# Mutational analysis of a minibinder against a DjlA N-terminal domain protein

The target was a co-chaperone DjlA N-terminal domain-containing protein from Winogradskyella, and the sequence used may represent a single domain of it. The binding site was a largely helical surface on which basic side chains lay beside nonpolar patches.

Target sequence: MTVALLQHISYLFYAIAKADNTLSMDEYRSLTEILKRHWTSLDEEQIEVITTQFNALQKANRSPESCFDAFIAYVHQHPEEFTKALRTLLLRSANKIAYAFAKMSKNELHYIAKLSLEFKKINT

Starting sequence of the 67-residue minibinder: SLDGLPKEERERLEMLPLFIALAGDQKAEYDAFKAKVEAGGTDDDKDWYEVYKKLLAKVNADVPELQ

A model of the two together, with the target as the first chain:
């Protein structure tokens, strides 16, 4: 995976984790557990690209909406990078992040539902 | 038209179709992982089954329109 793709994946995970303008320790733990357990094709440097970008977004207190929109714009610009396997892994990862605090907030549900609809537009 | 409603009520009605679609997606994953676990699934299948089981229970509890 390219650095650009990994950085945009961080935008998605940050948007879901920060959807209620709070970031809990459970959400952060869920991110690191997801990367180590389920993103097994990534080496340590690639995982660090994701976690470094996530922490930079949090330090800058970026809005979840702006980060989600940036991710979706990247999907529209590079649909060929979002294989069926990657889309499945991203949707499951997003659901597991939301599971970490079981809030099912309006904003989390909104982002995951929109993500699913955008991925359904990819005809591969 | 939703424009004449209080902001909170308008947002809820706009979000309801998205909640229904999301619950459908989560139900499909729940059913798929439940079947894998019943057929002798992996530890990862069991982990995903528990995730989706709890998410679906939460959605059903929090969105009564799904009943």
């Amino acid at each position: 995976m390219t650095v650009a793709l990994l950085q945009h994946i961080s935008y998605l995970f940050y948007a879901i984790a920060k959807a209620d303008n709070t970031l809990s320790m459970d959400e952060y733990r869920s991110l690191t557990e997801i990367l180590k357990r389920h993103w097994t094709s990534l080496d340590e440097e690639q995982i660090e690209v994701i976690t470094t970008q996530f922490n930079a977004l949090q330090k800058a207190n970026r809005s979840p909406e702006s980060c989600f929109d940036a991710f979706i714009a990247y999907v529209h610009q590079h649909p060929e990078e979002f294989t069926k396997a990657l889309r499945t892994l991203l949707l499951r990862s997003a659901n597991k992040i939301a599971y970490a605090f079981a809030k099912m907030s309006k904003n989390e549900l909104h982002y995951i539902a929109k993500l699913s609809l955008e991925f359904k537009k990819i005809n591969t | 038209s939703l424009d004449g409603l209080p902001k909170e009520e308008r947002e809820r009605l706009e979000m309801l179709p998205l909640f229904i679609a999301l619950a459908g997606d989560q139900k499909a994953e729940y059913d798929a992982f439940k079947a894998k676990v019943e057929a002798g699934g992996t530890d990862d299948d069991k982990d995903w089954y528990e995730v989706y089981k709890k998410l679906l229970a939460k959605v059903n509890a929090d969105v009564p329109e799904l009943q």

Two binder helices formed the starting interface. On helix 1, M15, F19 and L22 covered the target's L109, H110, I112 and A113. Further along, D25 reached target S116 and K120, Q26 hydrogen-bonded to target N95, and E29 and F33 met target R92. On helix 2, D44, D47 and W48 engaged the target's R37, H38, R92 and K96, while V51, Y52, K54, L55 and K58 lay across its N95, K96, Y99 and M104.

All mutations were made in the binder, and each design was derived from and compared with the best design so far. The structures and outcomes described here came from computation rather than laboratory measurement.

## E11->Q/W48->H

The E11->Q/W48->H design was expected to be a weaker binder and was discarded. Position 11, on helix 1, made no persistent target contact with either side chain. W48 had rested against the target's H38, R92 and K96, whereas the smaller histidine only grazed H38 and R92. Loss of the broad indole surface was the likelier cause, although the mutations were not tested separately.

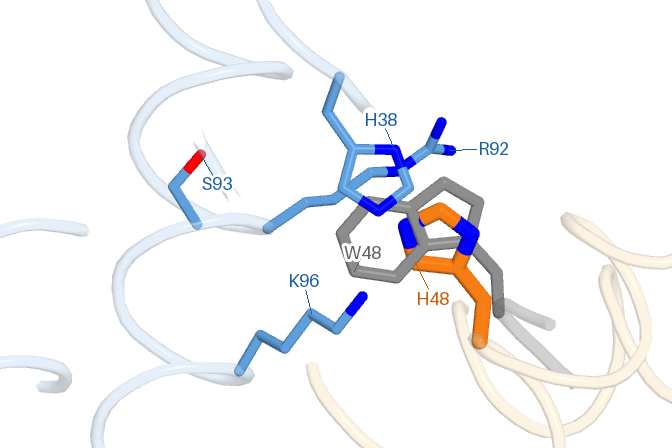
W48->H beside target H38, R92 and K96, with the old side chain in gray, the new one in orange and target residues in blue. Only one of the repeated predictions is pictured each time, with dashes for its possible hydrogen bonds; a bond that most other predictions lack is treated as absent in the text.

## M15->F

M15->F left predicted affinity essentially unchanged, and methionine was retained. Both side chains lay against target H110 from helix 1, so the aromatic ring appeared to add nothing to what the flexible methionine already supplied.

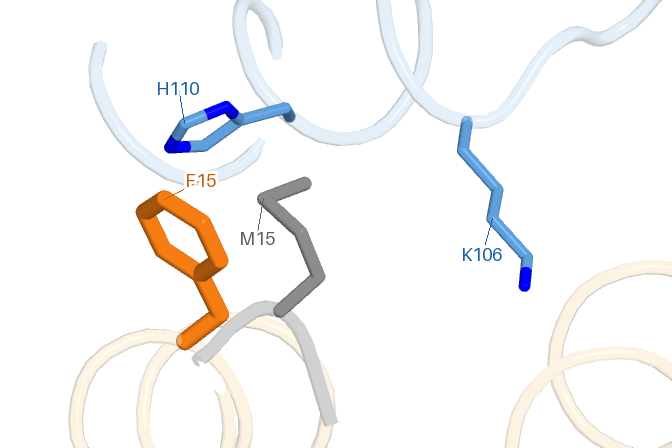
M15->F near target K106 and H110.

## Y52->F/L55->D

Combining Y52->F and L55->D on helix 2 gave a large predicted loss, and neither was kept. The variant could not be placed reliably on the target. Phenylalanine lacked the hydroxyl available to Y52 for hydrogen bonding with target N95, while aspartate put a charge where L55 had nestled among target N95, Y99 and M104. Burying a carboxylate is generally costly, but either mutation could have contributed.

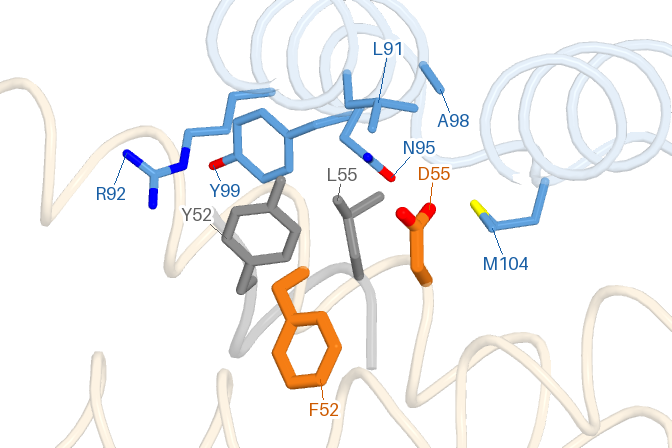
Y52->F/L55->D laid onto the earlier design's pose, with target R92, N95, Y99 and M104.

## L18->N/V51->I

L18->N/V51->I was expected to reduce affinity and was set aside. On helix 1, L18 had brushed target H110, A113 and L117, and asparagine remained marginally close to only the latter two. On helix 2, isoleucine preserved valine's contact with target K96 but lost that with Y99. The loss might have reflected this altered packing, the greater polarity at position 18, or both.

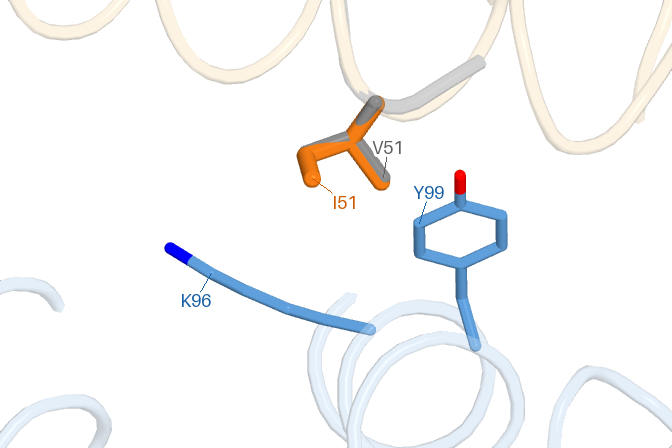
V51->I with target K96 and Y99.

## Y52->S

A predicted loss followed Y52->S, so tyrosine stayed. Y52 had both leaned on target N95 and hydrogen-bonded to it, whereas serine made no lasting contact. New packing of binder V51 against target N95 and binder L55 against target L109 did not compensate. A hydroxyl apparently had little value here without the ring that carried it to the target.

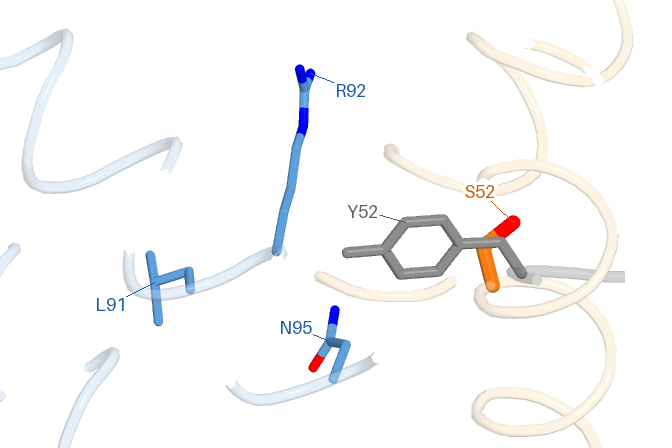
Y52->S alongside target L91, R92 and N95.

## D25->A

D25->A was expected to have little effect on affinity and was not adopted. The helix 1 aspartate had formed a hydrogen bond to target S116 and a salt bridge to K120, while alanine scarcely reached S116. These polar interactions may have earned little more than the cost of displacing water from the charged groups.

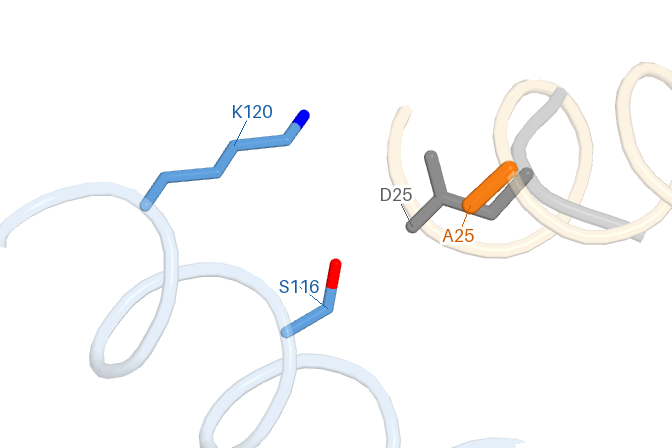
D25->A opposite target S116 and K120.

## L22->K/K58->T

The L22->K/K58->T design was expected to be a much weaker binder and was rejected. No dependable bound arrangement emerged. L22 had occupied the nonpolar patch of target L109, I112 and A113, and K58 had lain along target M104. A positive charge at position 22 may have suited this basic surface poorly, and threonine may have been too short at position 58, but their shares could not be separated.

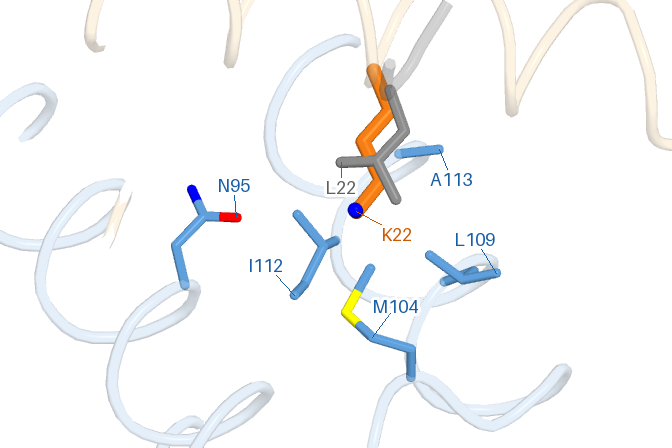
L22->K with target L109, I112 and A113.

## L22->E

L22->E brought neither a predicted gain nor a predicted loss, and leucine remained. Glutamate still covered target L109, I112 and A113, presumably through its methylene groups, and added a hydrogen bond to S116. Binder D44 and D47 gained hydrogen bonds to target H38, and D47 a salt bridge to target R37, while binder V51 and K58 lost their packing against target Y99 and M104, respectively. These changes may have cancelled out, and position 22 evidently tolerated a negative charge.

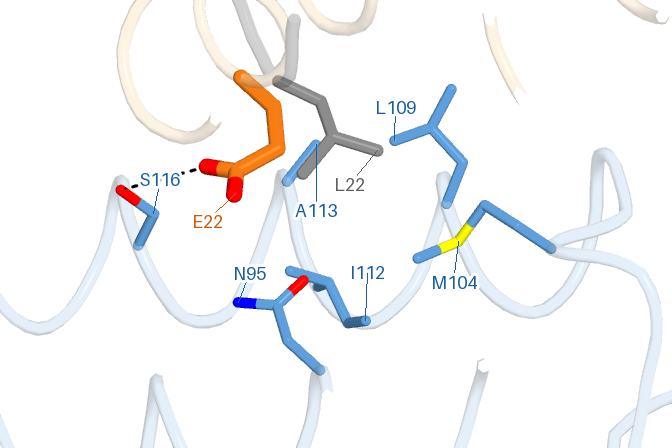
L22->E among target L109, I112, A113 and S116.

## V51->W

V51->W was expected to reduce affinity sharply and was not carried forward. Valine had fitted against target K96 and Y99, but the tryptophan variant yielded no trustworthy model of the complex. The indole was probably too bulky for this closely packed part of helix 2.

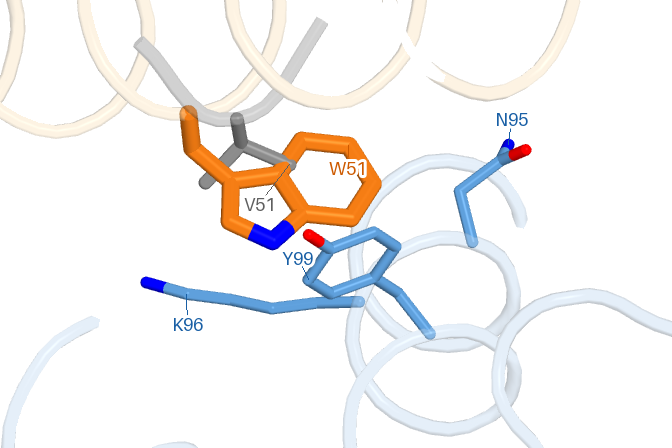
V51->W beside target N95, K96 and Y99.

## D43->I/Y52->S

A large predicted loss accompanied D43->I/Y52->S, and the pair was dropped. The binder's position on the target became uncertain. Y52->S alone had removed the contacts with target N95 at a smaller cost, which suggested that D43->I added to the damage. The contacts did not show why, since D43, on helix 2, had only skimmed target R37.

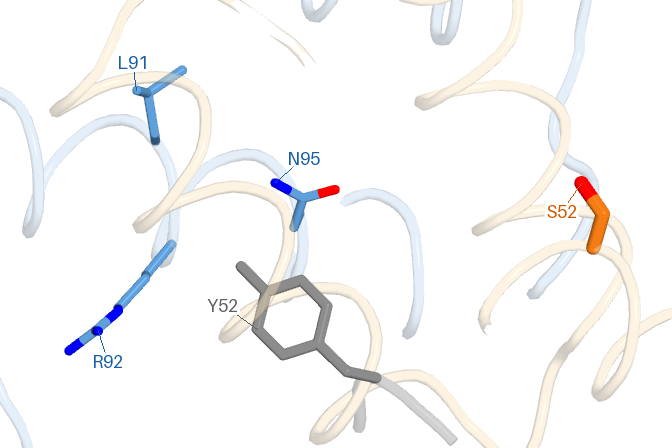
Y52->S superimposed on the earlier design's pose, with target L91, R92 and N95.

## F33->L/L55->E

With F33->L/L55->E, the design was expected to be a far weaker binder, and neither mutation was retained. Leucine maintained the helix 1 contact of F33 with target R92. Glutamate at position 55, however, gave up target N95 and M104 and kept only Y99. Binder V51 and K54 also lost packing against target Y99, and binder D47 exchanged its salt bridge to target K96 for one to R37. Together with the design containing L55->D, this suggested that position 55 disfavored acids, although neither substitution was isolated.

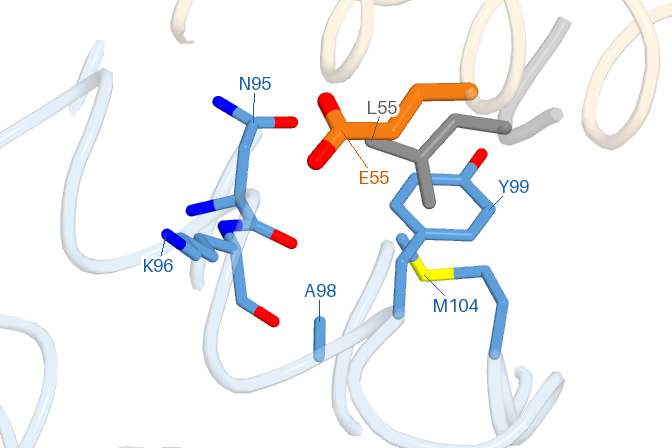
L55->E amid target N95, K96, Y99 and M104.

## M15->N

M15->N was expected to enhance affinity, and this variant became the best design so far. Methionine had pressed against target H110, whereas asparagine made only glancing contact in this model. Elsewhere, binder D62 on helix 2 came to rest against target K106. The mutation may have let the binder settle slightly differently, since the local contact alone did not explain the gain.

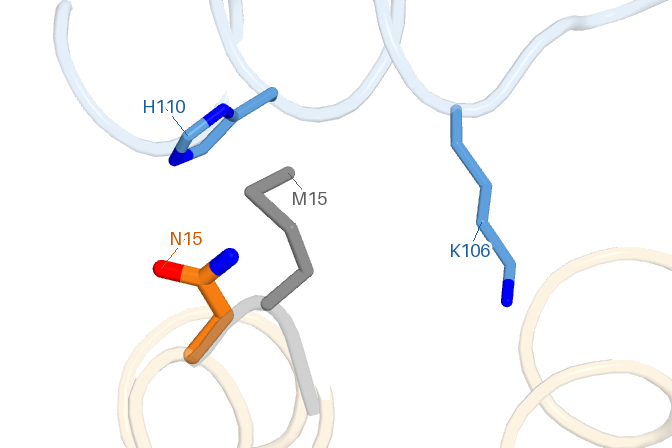
M15->N near target K106 and H110.

## K58->L

Introduced into the design carrying N15, K58->L produced a predicted loss, and lysine was kept. Both residues lay against target M104, although binder L18 on the other helix lost packing against target H110. A more hydrophobic partner for the target's methionine thus brought no benefit, for reasons the local contacts left unclear.

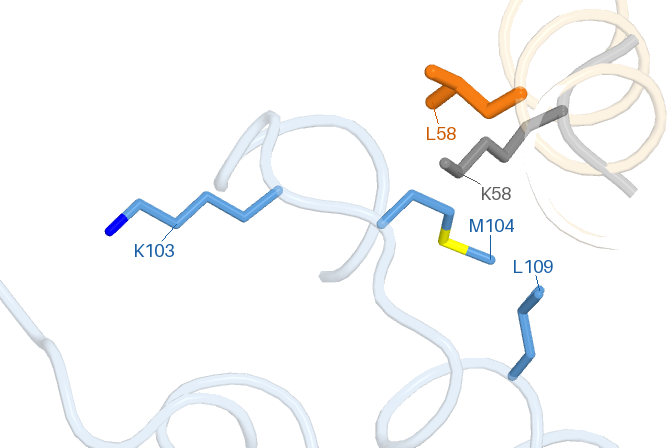
K58->L with target K103, M104 and L109.

## Q26->Y/V51->I

The Q26->Y/V51->I design was expected to be a stronger binder, and both mutations joined N15 in the best design so far. On helix 1, tyrosine preserved glutamine's hydrogen bond to target N95 and added packing against N95 and L109. Isoleucine met target K96 and Y99 as valine had, while binder L18 lost contact with target H110 and A113. The added aromatic surface was a plausible source of the gain, but Q26->Y was never tested alone.

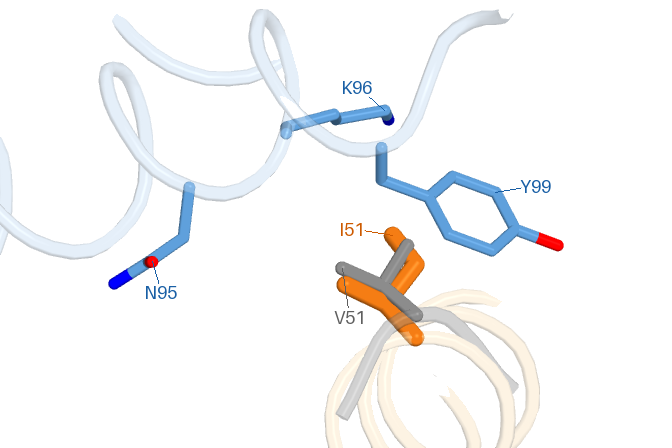
V51->I next to target N95, K96 and Y99.

## N15->L/W48->F

Predicted affinity held about level with N15->L/W48->F, which was not taken forward. In the best design so far, N15 hydrogen-bonded to target H110, and leucine replaced that bond with packing. Phenylalanine retained the contacts of W48 with target H38, R92 and K96, as histidine had not, suggesting that a nonpolar ring could suffice. Binder F19 and D44 gained packing against target K106 and H38, respectively, but binder K36 approached the similarly charged target R92, so opposing effects may have balanced.

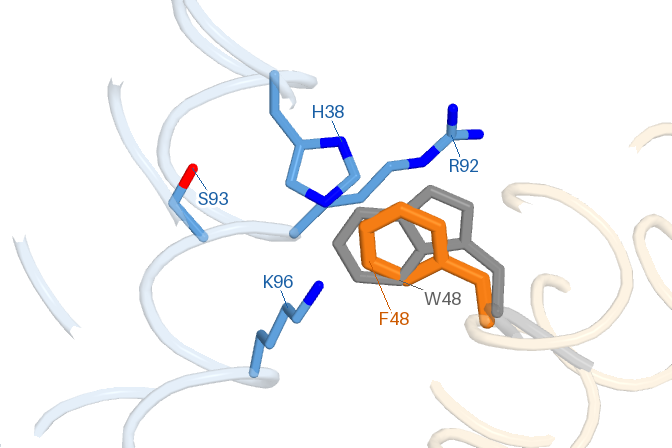
W48->F beside target H38, R92 and K96.

## D25->E/K58->L

D25->E/K58->L was expected to reduce affinity and was discarded. Glutamate reproduced the aspartate's bonds to target S116 and K120. Leucine kept the contact with target M104 and also reached L109, but binder Y52 lost its packing against target R92. Because K58->L had been unfavorable alone, it was the more likely cause.

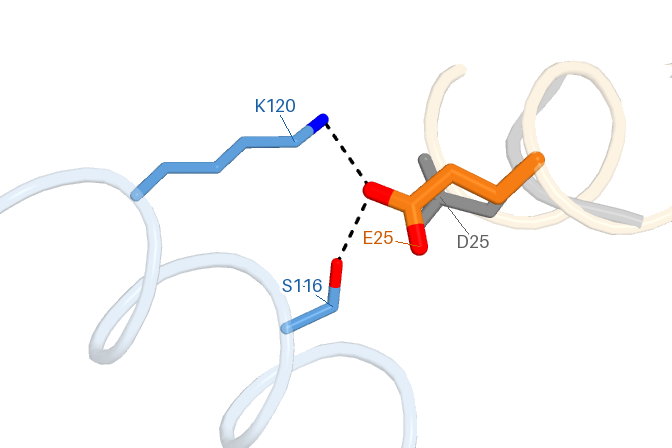
D25->E opposite target S116 and K120.

## D43->T

D43->T resulted in a large predicted loss, and aspartate was retained. Although D43 had made only faint contact with target R37, the variant had no reliable placement on the target, a result the contacts did not explain. Threonine and the isoleucine tried earlier are both uncharged and beta-branched, so either might have disturbed helix 2 or lessened its attraction to the basic site.

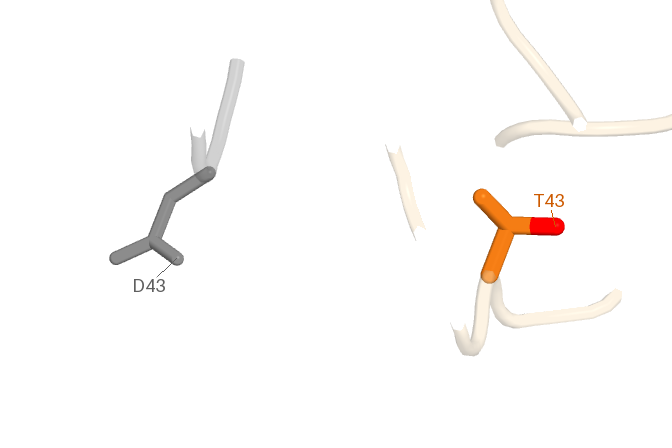
D43->T laid onto the earlier design's pose, with no target residue near enough to be drawn.

## The design carrying M15->N/Q26->Y/V51->I

The best design overall combined M15->N/Q26->Y/V51->I. It was expected to be a much stronger binder than the starting design, and its interface was modelled with confidence.

Final sequence: SLDGLPKEERERLENLPLFIALAGDYKAEYDAFKAKVEAGGTDDDKDWYEIYKKLLAKVNADVPELQ

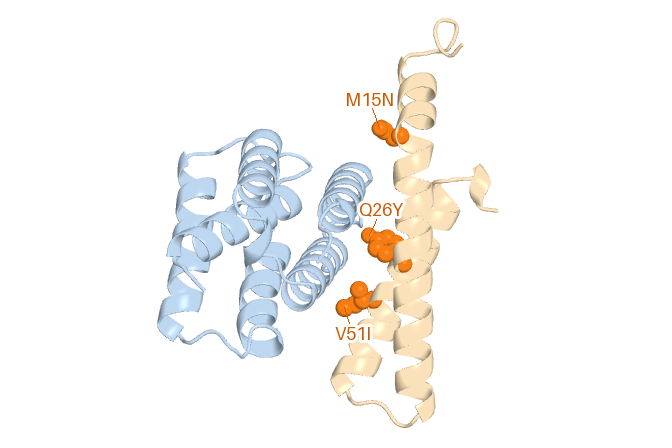
The whole final complex, with the target in pale blue, the binder in pale orange and the side chains that differ from the start as orange spheres.

The predictions favored a binder that surrounded target N95 with aromatic and aliphatic side chains. Tyrosines at binder positions 26 and 52 supplied both packing and hydrogen bonds, and leucine at 55 spanned target N95 and M104. Position 48 appeared to need tryptophan or phenylalanine against target H38, R92 and K96, and position 51 a modest branched side chain, valine or isoleucine, against target K96 and Y99.

Around this center, the predictions favored asparagine over methionine at binder position 15, lysine at 58 and aspartate at 43. Binder E29, D44 and D47 complemented the target's arginines, although they were never varied. Position 25 tolerated loss of its salt bridge, and position 22 accepted leucine or glutamate.

Among single mutations, the predictions argued against tryptophan at 51, serine at 52, leucine at 58 and threonine at 43. On the less direct evidence of paired mutations, they also favored avoiding an acid at 55, lysine at 22, isoleucine at 43 and histidine at 48.